Designing a Minibinder Against a Sensor Histidine Kinase

The target is a sensor histidine kinase, or one domain of it, from the Rhizobium/Agrobacterium group. Its site is a largely hydrophobic helical surface, bordered by loops and a few charged side chains.

Target sequence: MTDRRRHDAETDFILAEMRHRIKNLSAVIQSVVKNIRTEDPTLIDFKEGILGRIATAFRGQEIAASGVASDLEQLVRDAVGQTVSERLACAGPPTDISASKVSPVSMIFHELGTNAVKHGAASVESGRIDVTWEMVDDPGERRLLVCHWQEAGGPRVNRPSGTGYGSDLIQGLASHIRGQADLRYPPDGFTATIRIPL

Starting 80-residue binder: SKRREALRLALKVSEIIVKFGDLFELLLGDYNLKILRIALEEAPSAEELIEELREVAEELGIPEEVVEYSIENVRRIASQ

Here is the predicted structure of the unmutated complex.
Amino acid sequence: MTDRRRHDAETDFILAEMRHRIKNLSAVIQSVVKNIRTEDPTLIDFKEGILGRIATAFRGQEIAASGVASDLEQLVRDAVGQTVSERLACAGPPTDISASKVSPVSMIFHELGTNAVKHGAASVESGRIDVTWEMVDDPGERRLLVCHWQEAGGPRVNRPSGTGYGSDLIQGLASHIRGQADLRYPPDGFTATIRIPL
Amino acid sequence: SKRREALRLALKVSEIIVKFGDLFELLLGDYNLKILRIALEEAPSAEELIEELREVAEELGIPEEVVEYSIENVRRIASQ
């Protein structure tokens, strides 16, 4: 009893110190970017986008350093922000995300949430977002998590004409964890399918 | 100037990418290239932008490895 309690307390202390160091590193890196002054509106927008991505990535590392399994629904709701999370309907089995995937998964949903606010369902009051997921098991292979992001009730969707909406980032983040992202732009609502080997 | 503001931001972002590796390249690389493209559009030529990039890098104390990374990106953009 006493030895187990002491061991648990030492483990908790180490994890808290790691989270503190991650938070401090995030603040230093963000400060470096913040200190670059610009009055150009486009550079301001890029700077804000950069800072948002840094903050989200390091928050994912802080979560991973908590030492507990990270629930997918919790990661999604945290990554998209409170405003988007309040209009988000989630459905799927309880699913834990390993520490190595927390930041990439958080970043994928951060970008989806950002796009929904700027261009999609979260830009208007009538808009809604459904996130569903399922586990697909194949004999002799890793379990595959399949997530579906579906927007509805928002402005008419147009296929993007450029590289400015983070679609390459979402696909790259999925590939980084050996997964895949399929983005579709039906006029009545943007959709994304994210496939992640667990 | 807008060009020098872009160079300062791009060099600091490049320093983060080079220092912290693959994930930061994935996360920030597209913004970094967009910023350098703005700088290139504001410059008389890619060669003159590279000369100014070296000047700004010296002012900021940017490591040579980061300068080389940034110059390679300017050349890649200019060849498109």

All structures and binding changes here come from computation, and none has been checked by experiment. Each trial mutates the running best, initially the starting design, and is compared with it. Mutated residues belong to the binder, and the residues they touch belong to the target.

1. Problem: In the binder's second helix, L28 rests on target I50 and I54, and D30 forms a salt bridge with R53. What is the expected outcome of L28A/D30N? Solution: Binding is likely impaired. A28 reaches only I50, and N30 hydrogen-bonds to D168 in place of the salt bridge. Lost hydrophobic bulk, lost charge pairing or both could be responsible.

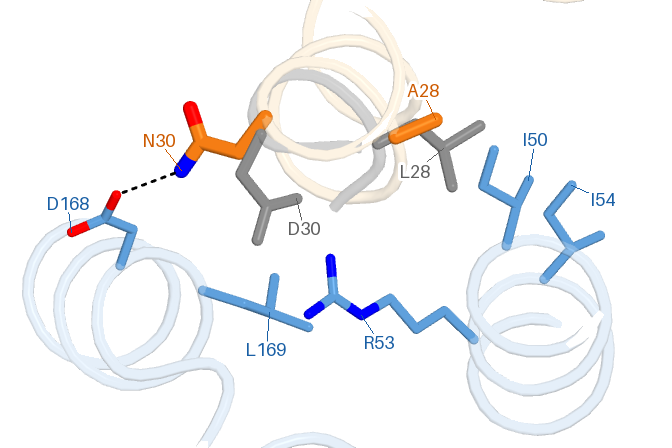
L28A/D30N near target I50, R53, I54 and D168, with old side chains gray, new ones orange and target residues blue. Throughout, dashed lines are the polar contacts of just the one model drawn; the text counts only contacts that most of the models share.

2. Problem: L27 touches target M107 and makes a backbone hydrogen bond with R53, while neighboring Y31 covers F46, G49, I50 and R53. Does L27T/Y31E hurt or help? Solution: Neither, by prediction. T27 keeps its contacts and adds L169. E31 gives up G49 and I50 but forms a salt bridge with R53 as binder D30 loses its own, so gains and losses may cancel.

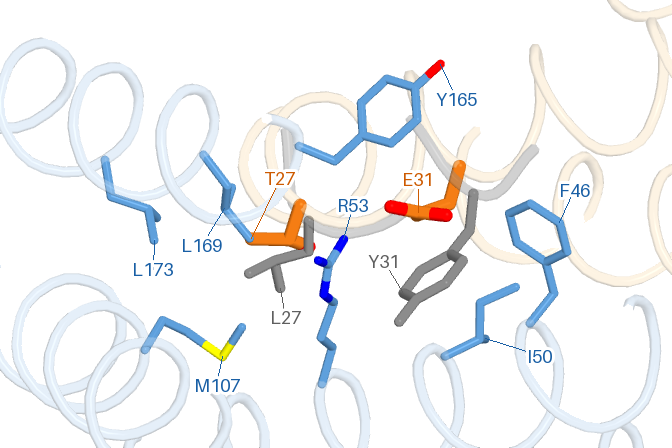
L27T/Y31E beside target F46, I50, R53, M107 and L169.

3. Problem: L7, in the first helix, has no lasting target contact. In the second, L23 grazes L173 and H176, and L27 meets M107 and R53. Would L7I/L23F/L27I give a firmer hold? Solution: Yes, the modelled hold is firmer, and this becomes the running best. F23 settles against L173 and H176, while the contacts at 7 and 27 are unchanged. The larger ring plausibly fills space that leucine left open, though no mutation is tested alone.

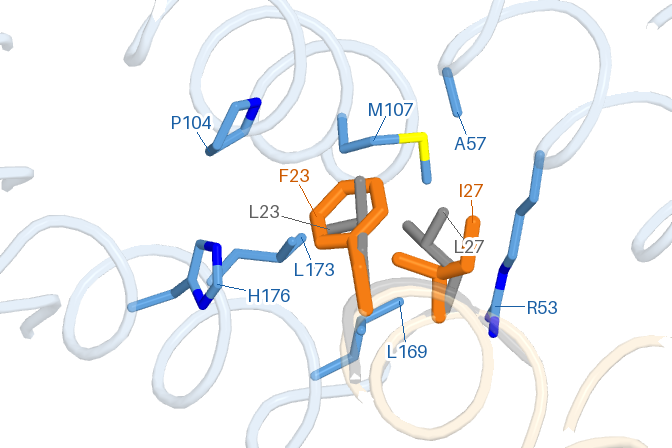
L23F/L27I among target R53, M107, L173 and H176.

4. Problem: L26 nestles against target L169, G172, L173 and H176, and D30 pairs with R53. Does L26F/D30Y improve binding? Solution: No, predicted binding worsens. F26 keeps only G172 and L173, and Y30 finds no stable partner. A rigid ring may fit this patch less well than leucine, and the salt bridge is also gone.

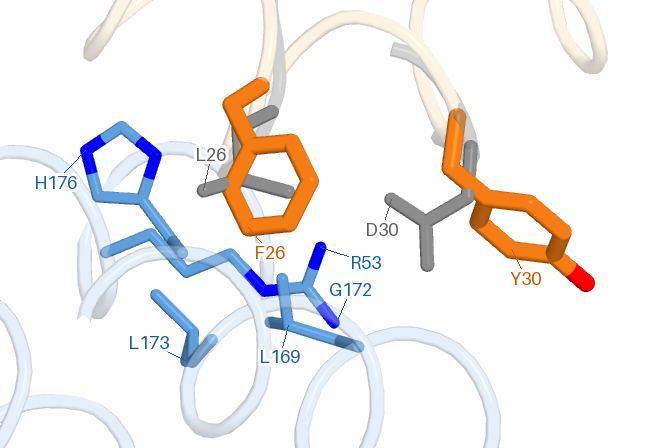
L26F/D30Y with target R53, L169, G172, L173 and H176.

5. Problem: Early in the first helix, K2 forms a salt bridge with target D40 and R8 leans on I36. How is binding affected by K2R/R8M? Solution: Hardly at all, in the prediction. R2 preserves the salt bridge and M8 still touches I36, suggesting that this contact needs no positive charge at 8.

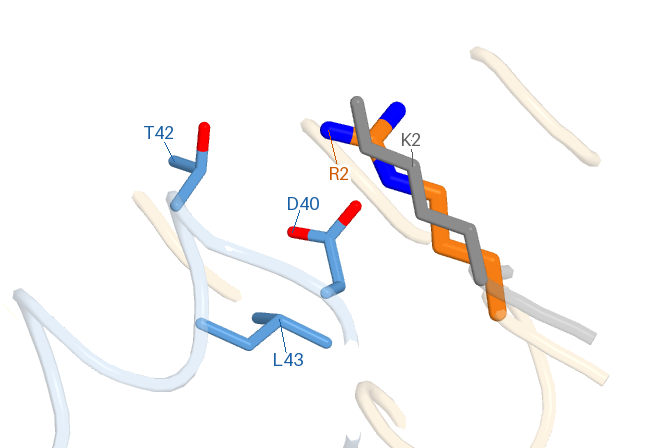
K2R beside target D40, T42 and L43.

6. Problem: R8 touches target I36, and Y31 spans F46, G49, I50 and R53. Is binding worse or better with R8S/Y31L? Solution: Neither; it is predicted to stay about the same. S8 and L31 retain those partners, although binder L26 slips off L169. Tyrosine's ring and hydroxyl appear dispensable when leucine covers the same surface.

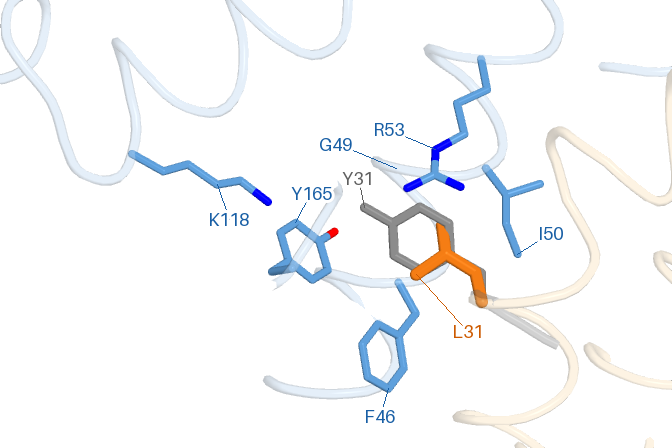
Y31L against target F46, G49, I50 and R53.

7. Problem: Along the first helix, K12 lies against target V32 and I36, and F20 against L25 and I29. What outcome is expected from K12R/F20Q? Solution: Binding is likely improved, making this the running best. R12 keeps both partners, Q20 keeps only I29, and binder F24 gains A57. A slimmer residue at 20 might let its neighbors settle, but the contacts do not clearly explain the gain.

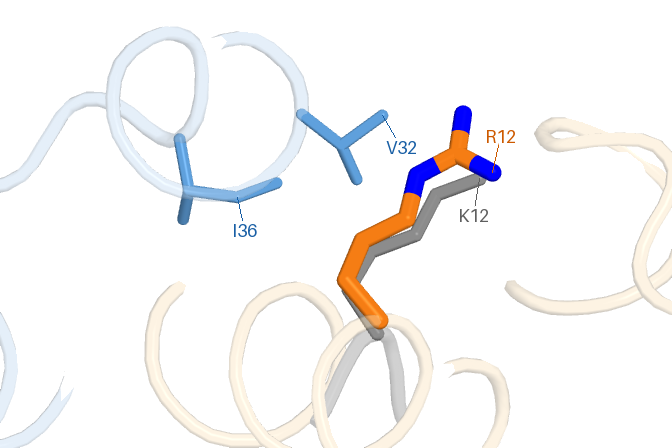
K12R next to target V32 and I36.

8. Problem: L9 touches target I36, and L28 now sits against I50, R53 and I54. Does L9I/L28Y hurt or help? Solution: It hurts predicted binding severely. I9 still touches I36, while Y28 loses I50 and hydrogen-bonds to the backbone of I54. Elsewhere, binder R8 leaves I36 and binder I38 leaves T42. Tyrosine is the likelier cause, perhaps being too bulky for leucine's place.

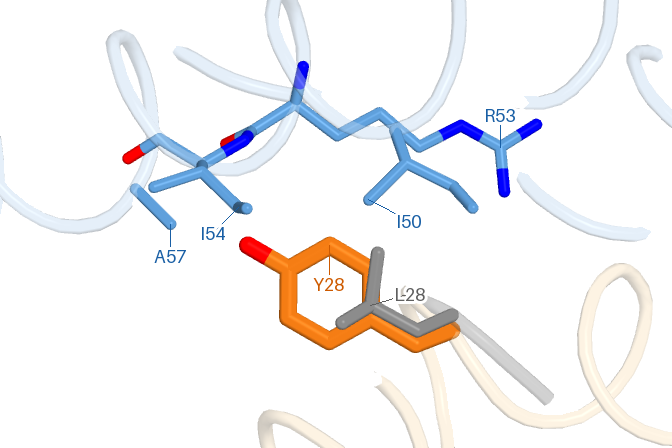
L28Y among target I50, R53, I54 and A57.

9. Problem: K2 pairs with target D40, and A6 touches L43. Would the binder hold more firmly with K2N/A6P? Solution: No, the computed hold is about as firm as before. N2 loses D40, and P6 stays on L43. The peripheral salt bridge probably adds little, and proline may be tolerated because it lies near the start of the helix.

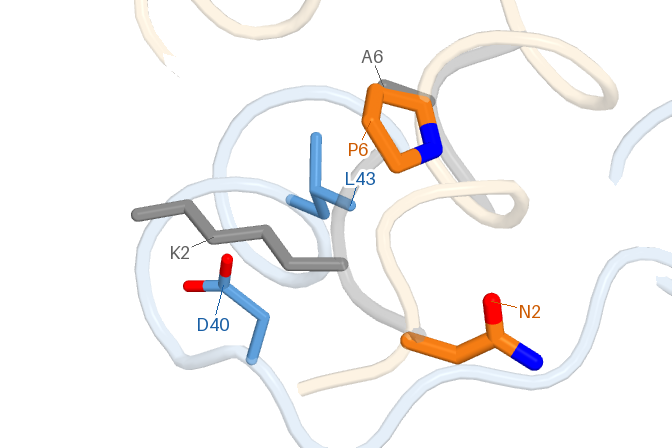
K2N/A6P near target D40 and L43.

10. Problem: R8 and L9 both rest on target I36. Does R8E/L9V improve binding? Solution: No, the prediction is roughly neutral. Both new residues still reach I36, though binder I38 loses T42. Position 8 seems indifferent even to charge reversal, and a smaller branched side chain appears sufficient at 9.

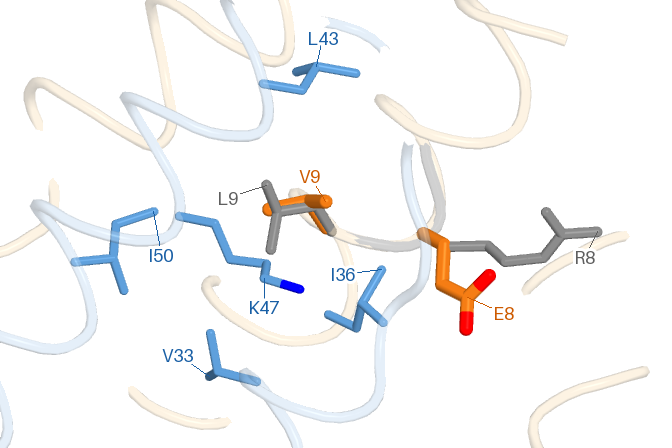
R8E/L9V with target V33, I36, L43 and K47.

11. Problem: E5 touches and hydrogen-bonds to target T38, while R12 lies across V32 and I36. How is binding affected by E5D/R12H? Solution: Little change is predicted. D5 and H12 preserve these contacts, and binder R8 trades I36 for a hydrogen bond to the R37 backbone. Arginine itself thus seems unnecessary at 12.

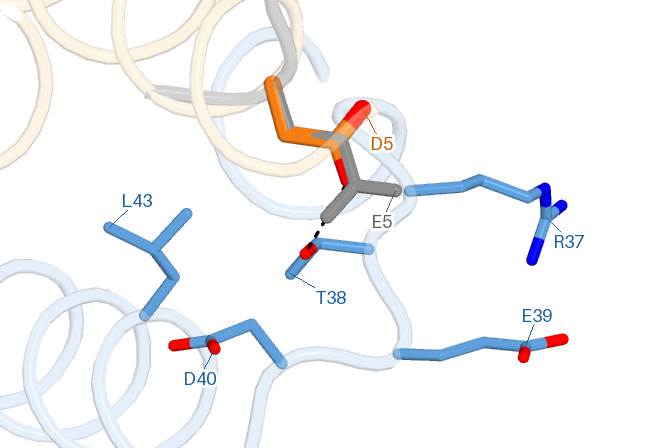
E5D beside the target loop containing R37, T38, E39 and D40.

12. Problem: Q20 touches target I29, F23 now contacts S103, P104, L173 and H176, and I27 meets M107 and R53. Is binding worse or better with Q20F/F23E/I27M? Solution: Worse, by prediction. F20 regains L25 and M27 spreads onto I54 and A57, but E23 only brushes H176. Replacing a well-packed ring with a charge is a plausible cause, although the other mutations may contribute.

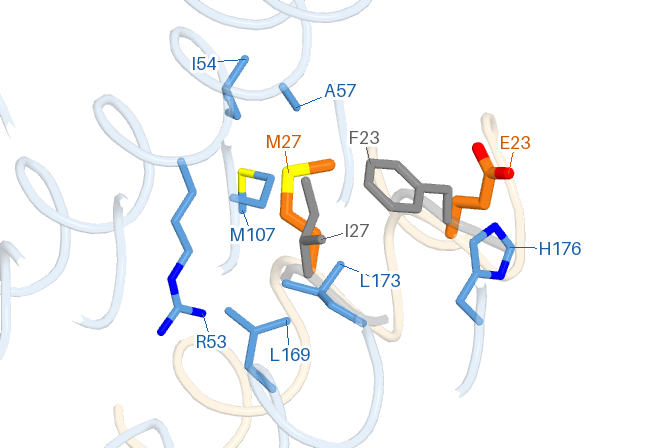
F23E/I27M among target I54, A57, M107, L173 and H176.

13. Problem: K2 pairs with target D40, and I38, in the second helix, rests on T42 and F46. What is the expected outcome of K2R/I38V? Solution: Binding is likely comparable. R2 keeps the salt bridge, while the shorter V38 only skims T42, L43 and F46. Close packing at this edge apparently matters little.

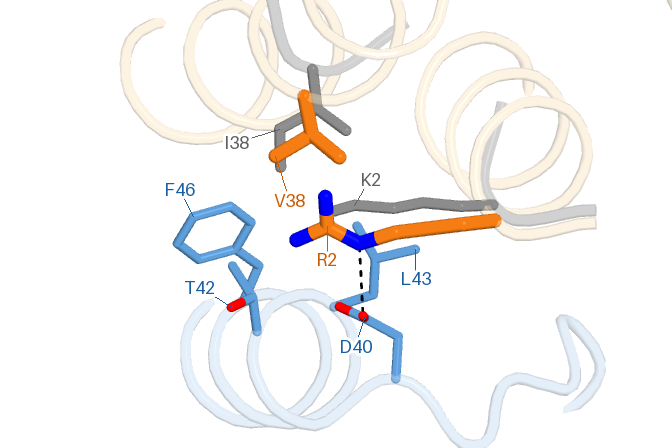
K2R/I38V near target D40, T42, L43 and F46.

14. Problem: L9 touches target I36, I16 touches I29, and L26 contacts L169, G172, L173 and H176. Does L9A/I16W/L26T hurt or help? Solution: It hurts, with a large predicted loss. A9 keeps I36, and W16 adds L25 and V28, but binder V13 and Q20 lose I50 and I29, respectively. T26 loses L169 and H176, as F26 did. Crowding by tryptophan and poorer packing at 26 could both contribute.

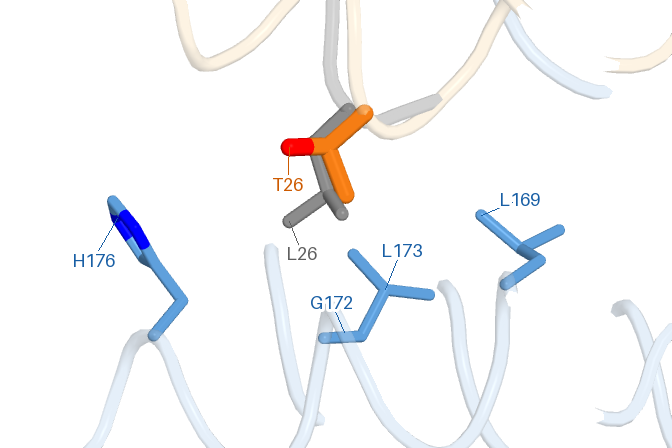
L26T facing target L169, G172, L173 and H176.

15. Problem: E5 hydrogen-bonds to target T38, I27 meets M107 and R53, and Y31 covers F46, G49, I50 and R53. Would E5H/I27F/Y31F give a firmer hold? Solution: No, the modelled hold is weaker. H5 and F31 keep their contacts. F27 adds A57, while binder F24 loses that partner and binder L26 loses L169. Like methionine earlier, a larger residue at 27 may displace its neighbors.

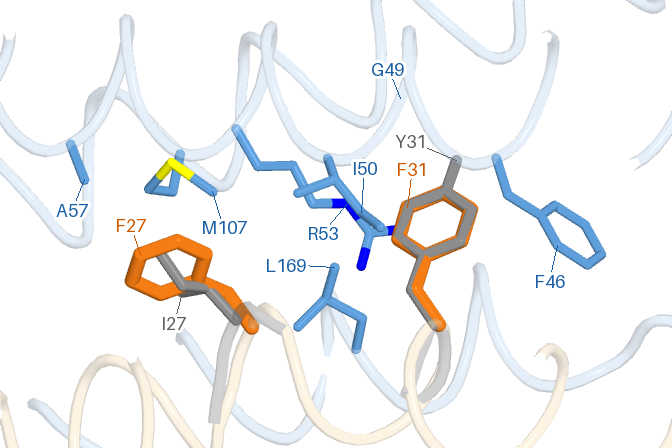
I27F/Y31F with target F46, I50, R53, A57 and M107.

The best design overall comes from trial 7 and carries L7I/K12R/F20Q/L23F/L27I. It is predicted to bind far better than the start, with a confidently modelled interface.

Final sequence: SKRREAIRLALRVSEIIVKQGDFFELILGDYNLKILRIALEEAPSAEELIEELREVAEELGIPEEVVEYSIENVRRIASQ

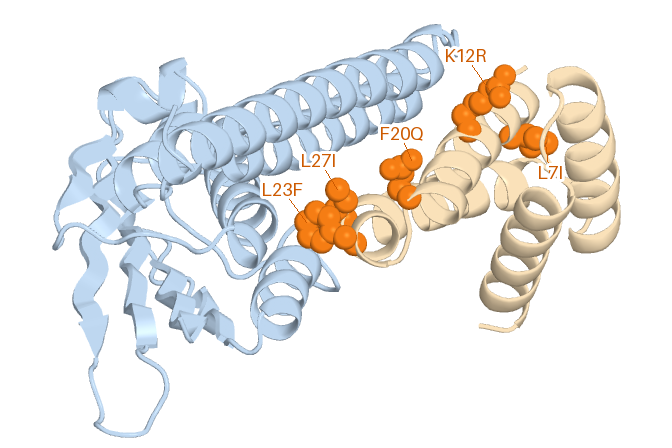
The final complex, with the target pale blue, the binder pale orange and side chains that differ from the start shown as orange spheres.

What does this target want from a binder? The predictions favor a closely fitted hydrophobic second helix, though every trial combines mutations, so individual preferences remain inferences. They point to phenylalanine at 23 against target P104, L173 and H176, leucine at 26 against L169 through H176, a compact residue such as isoleucine at 27 against M107, and leucine at 28 against I50 and I54. An acidic side chain at 30, or perhaps 31, can pair with target R53. Binder F24 and I35, never varied, cover target A57/F58 and L43/F46.

On the first helix, the predictions favor keeping I16 and Q20 against target I29. Binder positions 2, 5, 6, 8, 9, 12, 31 and 38 each tolerate some substitution. They disfavor bulky additions at 16, 26, 27 and 28, shrinking 26 or 28, placing an acid at 23, and leaving target R53 without an acidic partner.